The surface this nanobody covers belongs to a TetR family transcriptional regulator from the Terrabacteria group. It is built from several helices, neighbouring loops and the C-terminal tail, and it mixes hydrophobic side chains with polar and charged ones.

Target sequence: MSNLTLNQVVRESITEALLRLMRNKEFGKIKIKEITDLAGVGRVSFYRNFGSKKEVVIQQLNEITKKWCCIHHDQLHGFKDYLPLLEELKPILVVLKMSNSTNLLYDYLYKSLLPKMDNPRKGYVLEMYAGMFFGIMNHWMRNGFKENQEELRDYLNCFDKYPLEKEIL

Starting nanobody sequence: QVQLQESGGGLVQPGGSLRLSCAASGDTSSIFQVGWYRQSPGKQRELVATINVFMIKVHVYSVKGRFTISRENAKNAWYLQMNSLKPEDTGVYYCHAKDIVGRESWGQGTQVTVSS

Predicted complex (target, then binder):
């Protein structure tokens, strides 16, 4: 593990507290005070690190995805190559489902895939990818995470004909 | 809160190559999309290339096959390899980063001049 700054320790404490609360409570009903009390920090420390509780969740999704994709970047040639990322995301997907907040997953996927748009063709392709990633994850959540990696790869054979375009024009 | 520093611009003949570098410092953990934009004389700043956390690249059509964006997360750096340069590639190139809340950071710009 890397050395952590004081701010990183505070951010991790806040994140863990929020994710614990999401196992037992609707996301919209969770108050900042509950998060800070459980994390052992003050409200000032929360707002120095995050603009909102939504931002805490989005940052966690980003950290998991960025770390995993960085490690595996040389093996990411098609959609099915991203399926093992689902196992890394599973713990946060579970709490998103339990707290009725799966919309945060789509918000993250949409924002992280779409750059500043300069023509409509790029927008359609990238938003389609956001929808495809979300659809796979959301259906897996709705099915109670029953499918293993081999089953998901088999069920998604349609992508064998339509490889992921890693360079969008 | 994120500071970007470009390097690698310069004067080059048509057909030549340059490699631009961008180094990020500050609170880089929330960055999820990085890239390069350019501003040609008399034109608006335009996208050249981006790379996101999924390692999916977007390049503007005019640079297809000639420019390649890459990202080195361990160094908080990204690069633009520019090959087969043309006079129309002349302009100021800016590195760019976007974080999880949509905040954008820009470098100061580096001049690229392609002239015969």
């Amino acid at each position: 593990m890397s050395n952590l700054t004081l701010n990183q320790v505070v951010r991790e404490s806040i994140t863990e507290a929020l994710l614990r609360l999401m196992r037992n409570k609707e996301f919209g009903k969770i108050k900042i005070k509950e998060i800070t009390d459980l994390a052992g920090v003050g409200r000032v420390s929360f707002y120095r690190n995050f603009g909102s509780k939504k931002e805490v969740v989005i940052q966690q999704l980003n950290e998991i995805t960025k770390k995993w994709c960085c490690i595996h970047h040389d093996q990411l040639h098609g959609f099915k190559d991203y399926l093992p990322l689902l196992e890394e995301l599973k713990p946060i997907l579970v709490v998103l489902k339990m707290s009725n907040s799966t919309n945060l997953l789509y918000d993250y996927l949409y924002k992280s895939l779409l750059p500043k748009m300069d023509n409509p063709r790029k927008g359609y392709v990238l938003e389609m990818y956001a929808g495809m990633f979300f659809g796979i994850m959301n259906h897996w959540m709705r099915n109670g995470f029953k499918e293993n990696q081999e089953e998901l790869r088999d069920y998604l054979n349609c992508f064998d004909k339509y490889p992921l375009e890693k360079e969008i024009l | 809160q994120v500071q970007l520093q470009e390097s690698g611009g310069g004067l080059v003949q048509p057909g030549g190559s340059l490699r631009l570098s961008c180094a990020a410092s500050g609170d880089t953990s929330s960055i999820f999309q990085v890239g390069w934009y350019r501003q040609s004389p008399g034109k608006q700043r335009e996208l050249v290339a981006t790379i996101n956390v999924f390692m999916i690249k977007v390049h503007v059509y005019s640079v297809k096959g000639r420019f390649t964006i890459s990202r080195e997360n361990a160094k908080n750096a990204w690069y633009l390899q520019m090959n087969s340069l043309k006079p129309e590639d002349t302009g100021v190139y800016y590195c760019h980063a976007k974080d999880i809340v949509g905040r954008e950071s820009w470098g100061q710009g580096t001049q690229v001049t392609v002239s015969s």

Nothing here has been tested at the bench: the structures and all effects on binding are a model's predictions. Residues are numbered sequentially along each chain, not by an antibody scheme. Each step makes one or more substitutions in the baseline, the best design so far.

The first step is N52A in the binder's CDR2, where the asparagine only grazes target S112 and L113. By the model, the variant is far less likely to bind, and it is dropped. Alanine keeps just a faint contact with S112. So small a change in contacts does not explain the penalty, though the larger side chain may help hold the loop in shape.

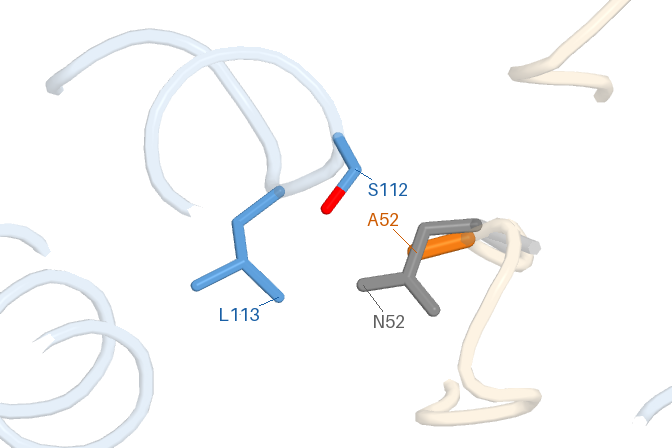
N52A beside target S112 and L113, with the old side chain in gray, the new one in orange and target residues in blue. The close-ups each come from a single predicted structure, whose polar contacts are dashed; the text goes by what most predictions agree on, which may be fewer bonds.

Step 2 combines I31Q in CDR1 with V53R in CDR2. Both original residues meet target K66, I31 through a backbone hydrogen bond and V53 by packing. The pair is predicted to be far less likely to bind and is discarded. The model cannot place this variant reliably, so its contacts are unknown. Repulsion between the arginine and K66 is plausible, but the glutamine could also be responsible.

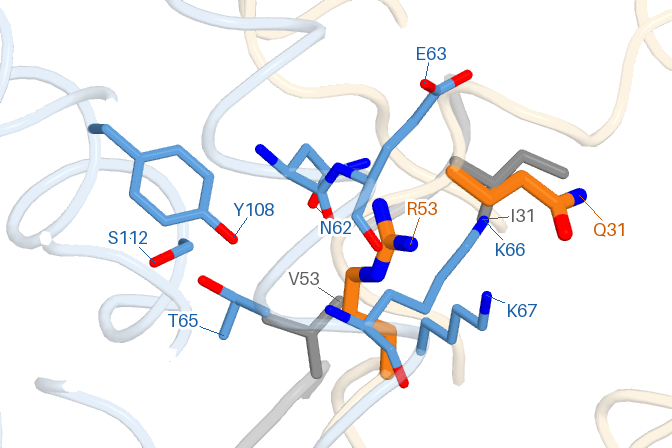
I31Q and V53R, laid onto the earlier design's pose, near target N62, T65 and K66.

Step 3 makes V53L and F54W in CDR2. Binder V53 leans on target K66, while F54 sits in a largely hydrophobic pocket of target T65, Y82, L109, L113 and F133. Binding becomes less likely, by the model, and the baseline stands. Leucine still meets K66; tryptophan reaches target L85 and hydrogen bonds to S112 but loses F133. Binder M55 also leaves target C69, suggesting that the added bulk of one or both residues shifts the loop.

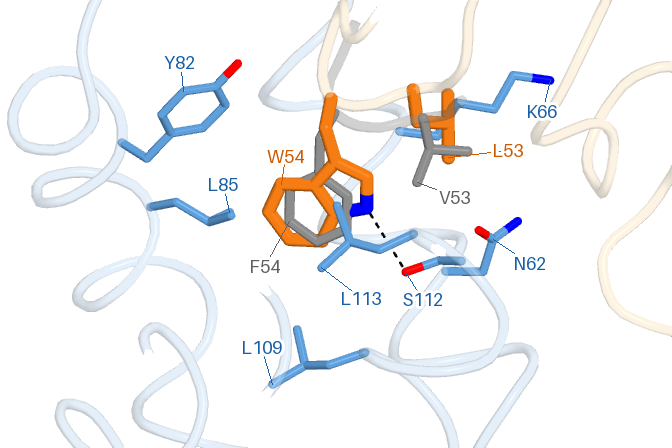
V53L and F54W among target K66, Y82, L85, L109, S112 and L113.

Step 4, S30L, replaces a CDR1 serine that lightly brushes target Q59 and N62. The model finds this design less likely to bind, so serine stays. Leucine rests against Q59, but the backbone of binder S29 loses its hydrogen bonds to target Q59 and K66, and that of binder I31 loses its bond to K66. The larger side chain probably pushes CDR1 out of register with the helix.

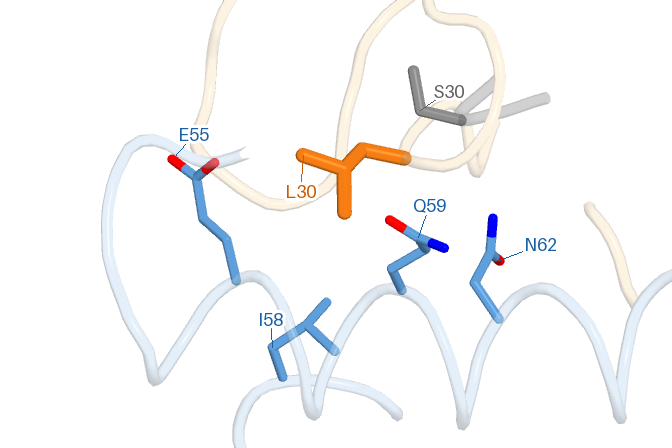
S30L next to target E55, I58, Q59 and N62.

In step 5, K98R changes a CDR3 lysine in marginal contact with target L114, P115 and K116. The variant is about as likely to bind, by the model, and is not adopted. Arginine hydrogen bonds to the target backbone at K111 and L114, and binder N52 gains a bond to the backbone of target L113. These bonds may do little more than replace those the same groups make with water.

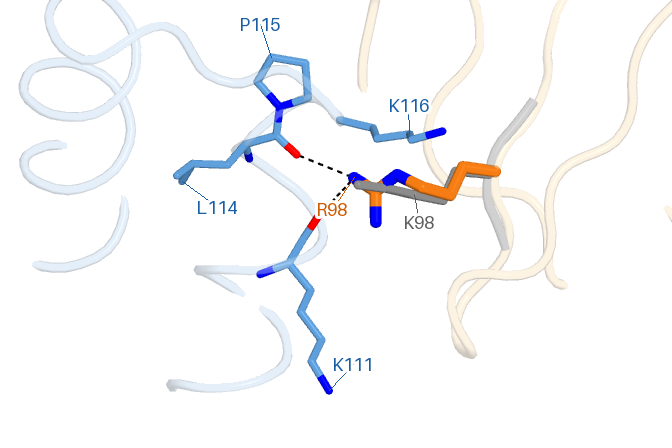
K98R with target K111, L114, P115 and K116.

Step 6 makes S30H, again at the serine that skims target Q59 and N62. The predicted result is a design less likely to bind, and the baseline is unchanged. Histidine touches Q59 and hydrogen bonds to it, yet binder S29 and I31 lose their backbone bonds to target K66. Since a polar and a nonpolar replacement share this loss, size is the likely problem.

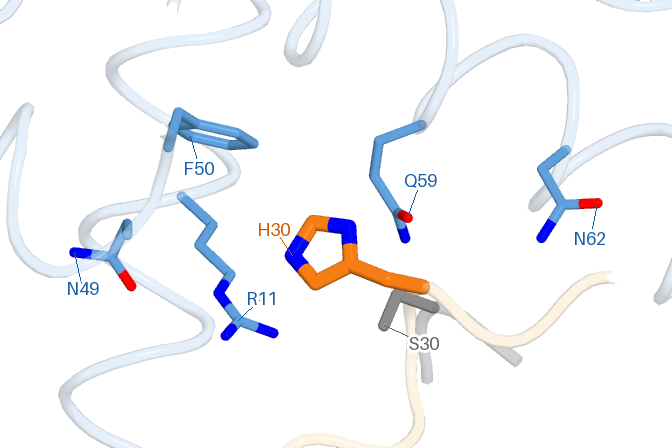
S30H near target R11, N49, F50, Q59 and N62.

Step 7 is H59Y in CDR2, where the histidine's backbone pairs with that of I168 in the target's tail. By the model, the variant is more likely to bind, and it becomes the baseline. Tyrosine preserves the pairing, lies against target E167 and adds a hydrogen bond from its backbone to target K122. A less polar side chain may sit better along the tail.

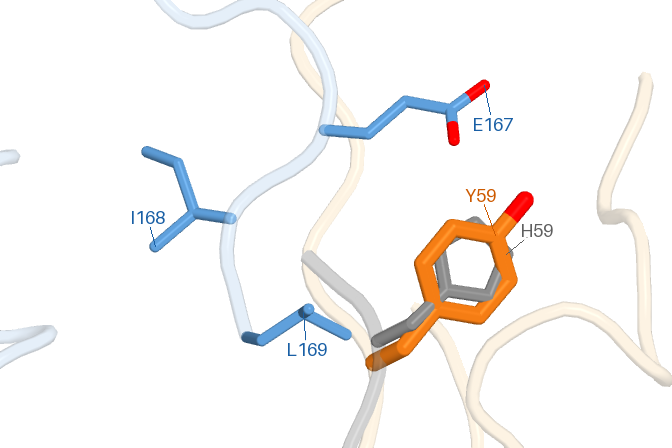
H59Y alongside target E167, I168 and L169.

Step 8 brings together F54Y and I56F. Binder F54 fills the pocket around target Y82, L109 and F133, and binder I56 touches target K166. The model rates the pair far less likely to bind, and neither is kept. Tyrosine hydrogen bonds to target S112 but gives up L109 and F133, while the new phenylalanine spreads over target Y82, L113, L126, Y129, L164 and K166. A hydroxyl in a greasy pocket or crowding between the rings could be at fault; this step cannot separate them.

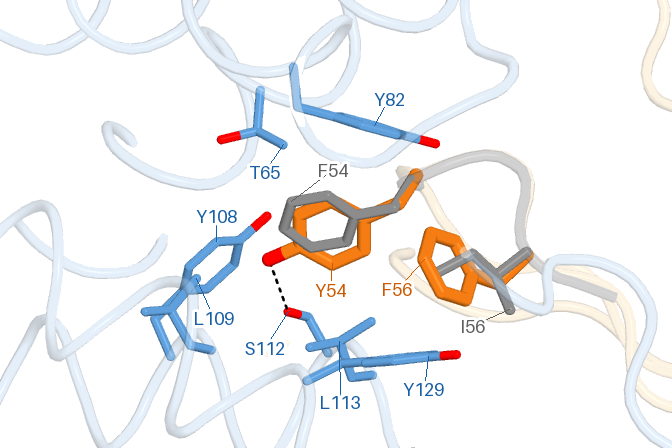
F54Y and I56F among target Y82, L109, S112, L113 and Y129.

In step 9, V58N alters a CDR2 valine nestled among target P115, K122 and I168. Binding is far less likely, by the model, so valine remains. Asparagine makes only glancing contact with target K116 and K122, and new bonds from binder D27 and S29 to target R11 do not compensate. The site seems to need a nonpolar group against proline, isoleucine and the hydrocarbon stem of lysine.

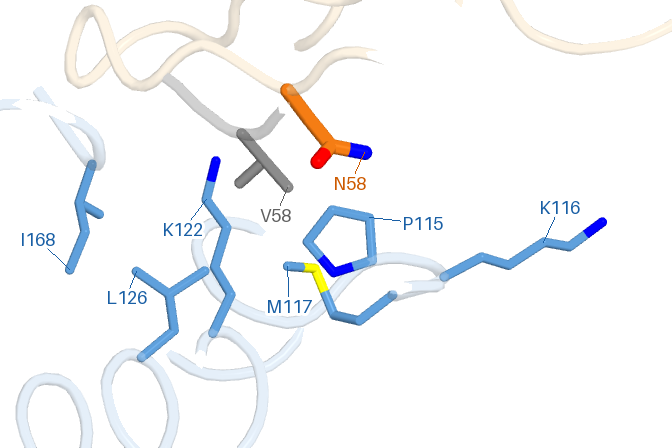
V58N with target P115, K116, K122 and I168.

Step 10 pairs F32N in CDR1 with M55Y in CDR2. The phenylalanine lies against target K111 and S112, and the methionine against target C69 and H73. This design is more likely to bind, by the model, and both substitutions join H59Y in the baseline. Asparagine hydrogen bonds to target N62 and S112, while tyrosine covers C70 as well as C69 and H73. An amide plausibly suits the polar gap and a flat ring the helix face, but neither can be credited alone.

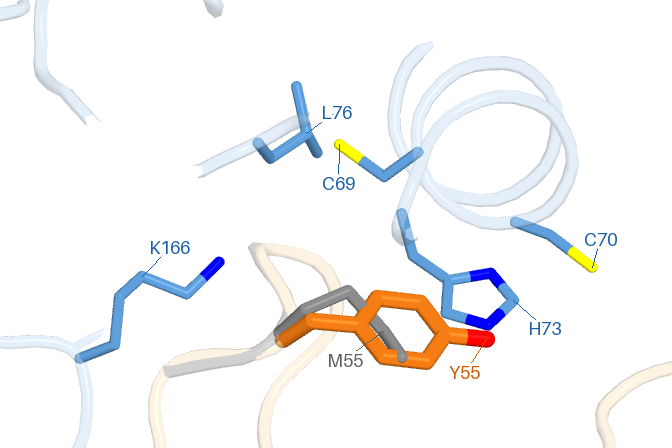
M55Y against target C69, C70, H73, L76 and K166.

Step 11, Y55W, enlarges the binder ring that now covers target C69, C70 and H73. The predicted likelihood of binding hardly moves, and tyrosine is retained. Tryptophan touches the same residues and keeps the backbone hydrogen bond to target K166, so tyrosine probably already covers what this patch offers.

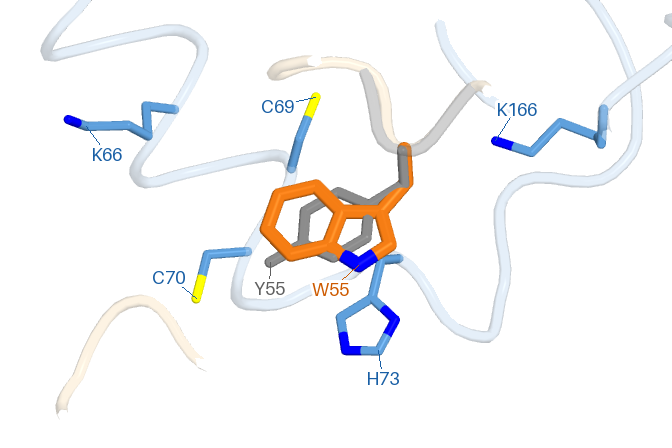
Y55W beside target C69, C70 and H73.

Step 12 makes V101F in CDR3, where the valine rests on target E55. The model sees the variant as about equally likely to bind, and the baseline holds. Phenylalanine extends to target Q59, while binder L47 loses target P115 and binder K98 loses its bond to the backbone of target L114. Extra hydrophobic area may earn little on such a polar stretch of helix.

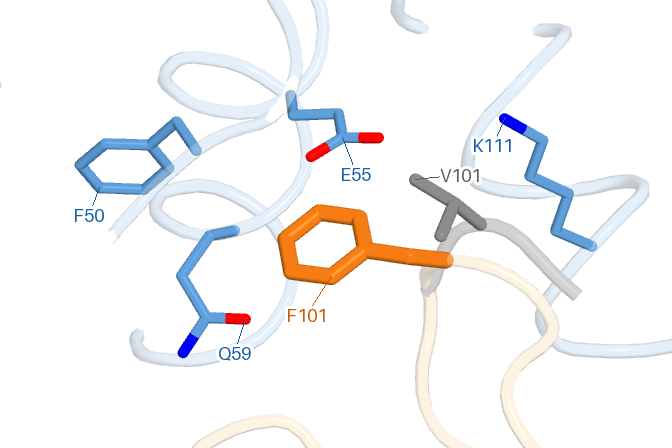
V101F near target F50, E55, Q59 and K111.

In step 13, I100P replaces the neighbouring CDR3 isoleucine, which contacts target I58, Q59 and N62. The change makes the design more likely to bind, by the model, and is carried forward. Proline keeps those partners and adds target Y108. CDR1 also rearranges its backbone hydrogen bonds, gaining them at T28 and S30 and losing some at S29 and I31. Because proline restricts the backbone, it may hold CDR3 in a shape that fits.

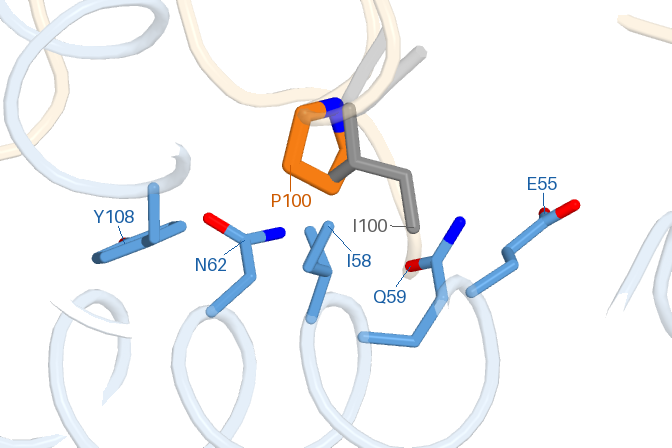
I100P among target E55, I58, Q59, N62 and Y108.

Step 14 is Y59F. The binder's tyrosine lies along target E167, with its backbone bonded to target K122 and I168. By the model, binding is about as likely as before, so tyrosine stays. Phenylalanine retains E167 and I168 but lacks the K122 bond, which suggests that neither that bond nor the hydroxyl is essential.

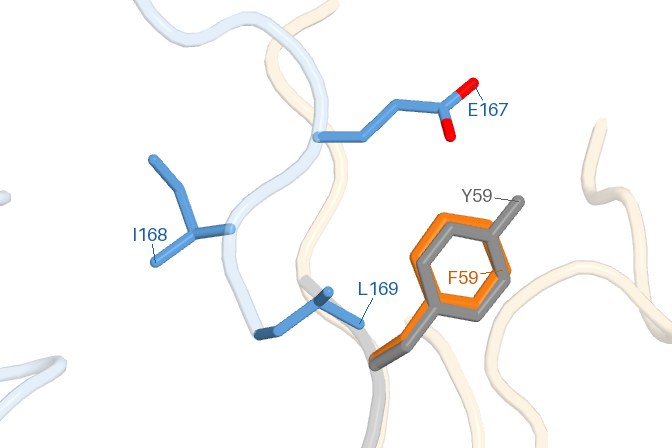
Y59F alongside target E167, I168 and L169.

Step 15, Y59L, puts an aliphatic side chain in place of the same tyrosine against target E167. The variant comes out of the model about equally likely to bind and is set aside. Leucine keeps the E167 contact and the backbone bonds to target K122 and I168. With tyrosine, phenylalanine and leucine all comparable, the advantage over histidine probably reflects hydrophobic character more than an aromatic ring.

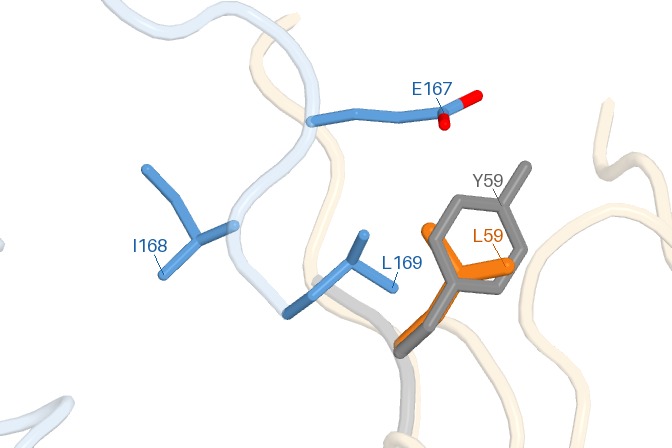
Y59L alongside target E167, I168 and L169.

Step 16 makes N52V. In the current baseline, this CDR2 asparagine hydrogen bonds to the backbone of target L113. The modelled likelihood of binding is essentially unchanged, and asparagine is kept. Valine exchanges the bond for nonpolar contact with target L113 and P115. Set beside the alanine result, this hints that filling the space matters more than polarity, although the two were tried on different baselines.

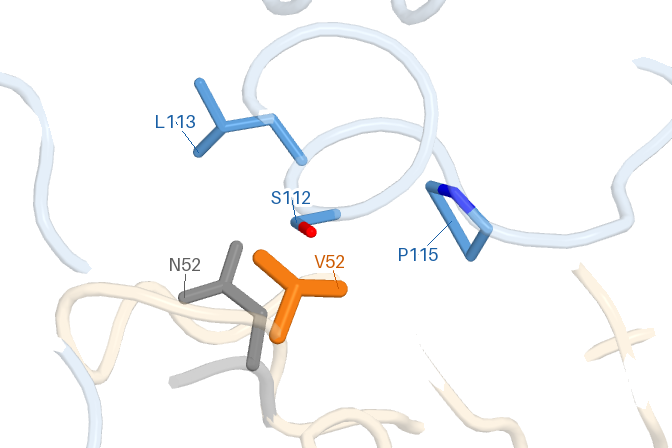
N52V with target S112, L113 and P115.

Step 17, H96R, changes a histidine at the base of CDR3 that only just reaches target K116. The design is no more or less likely to bind, by the model, and the baseline stays. Arginine lies more fully against K116, but binder K98 loses its bond to the backbone of target L114. That loss, or the closeness of like charges, may offset the added contact.

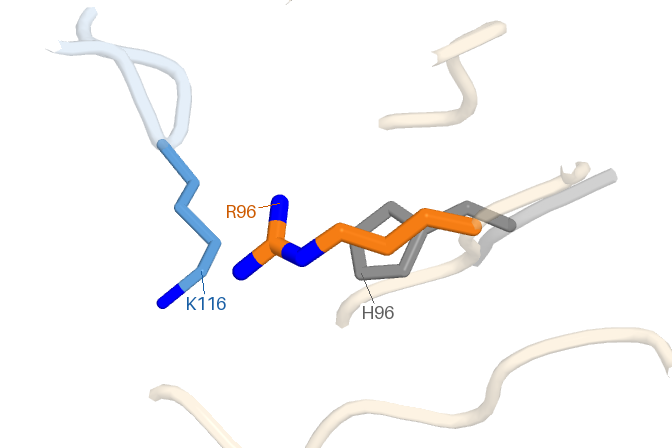
H96R next to target K116.

The best design carries F32N, M55Y, H59Y and I100P, and by the model it is far more likely to bind than the starting nanobody. Its interface is predicted with confidence.

Final sequence: QVQLQESGGGLVQPGGSLRLSCAASGDTSSINQVGWYRQSPGKQRELVATINVFYIKVYVYSVKGRFTISRENAKNAWYLQMNSLKPEDTGVYYCHAKDPVGRESWGQGTQVTVSS

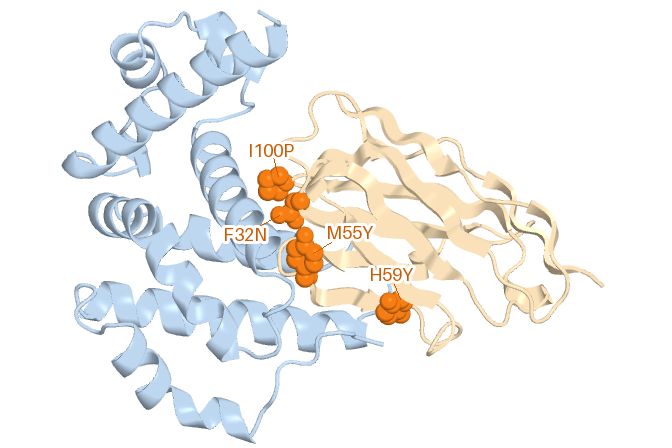
The whole final complex, with the target in pale blue, the binder in pale orange and the side chains that differ from the start as orange spheres.

The predictions favor a binder anchored by CDR2. Binder F54 occupies the pocket of target T65, Y82, L109 and L113, and a nonpolar V58 sits among target P115, K122 and I168. The backbones of binder residues 57 and 59 pair with the target's tail, and tyrosine, phenylalanine or leucine serves at 59. Tyrosine or tryptophan at 55 covers target C69, C70 and H73, while position 52 accepts asparagine or valine.

Around that core, the model prefers a small serine at binder position 30, which leaves the CDR1 backbone bonded to target K66, and proline at 100 against target I58 and Y108. Asparagine at 32 bridges target N62 and S112, though its benefit is seen only together with M55Y. Larger residues at binder positions 96, 98 and 101 add contacts without predicted gain. The changes to avoid, by the model, are bulk at 30, alanine at 52, a polar amide at 58, and the pairs I31Q with V53R, V53L with F54W, and F54Y with I56F.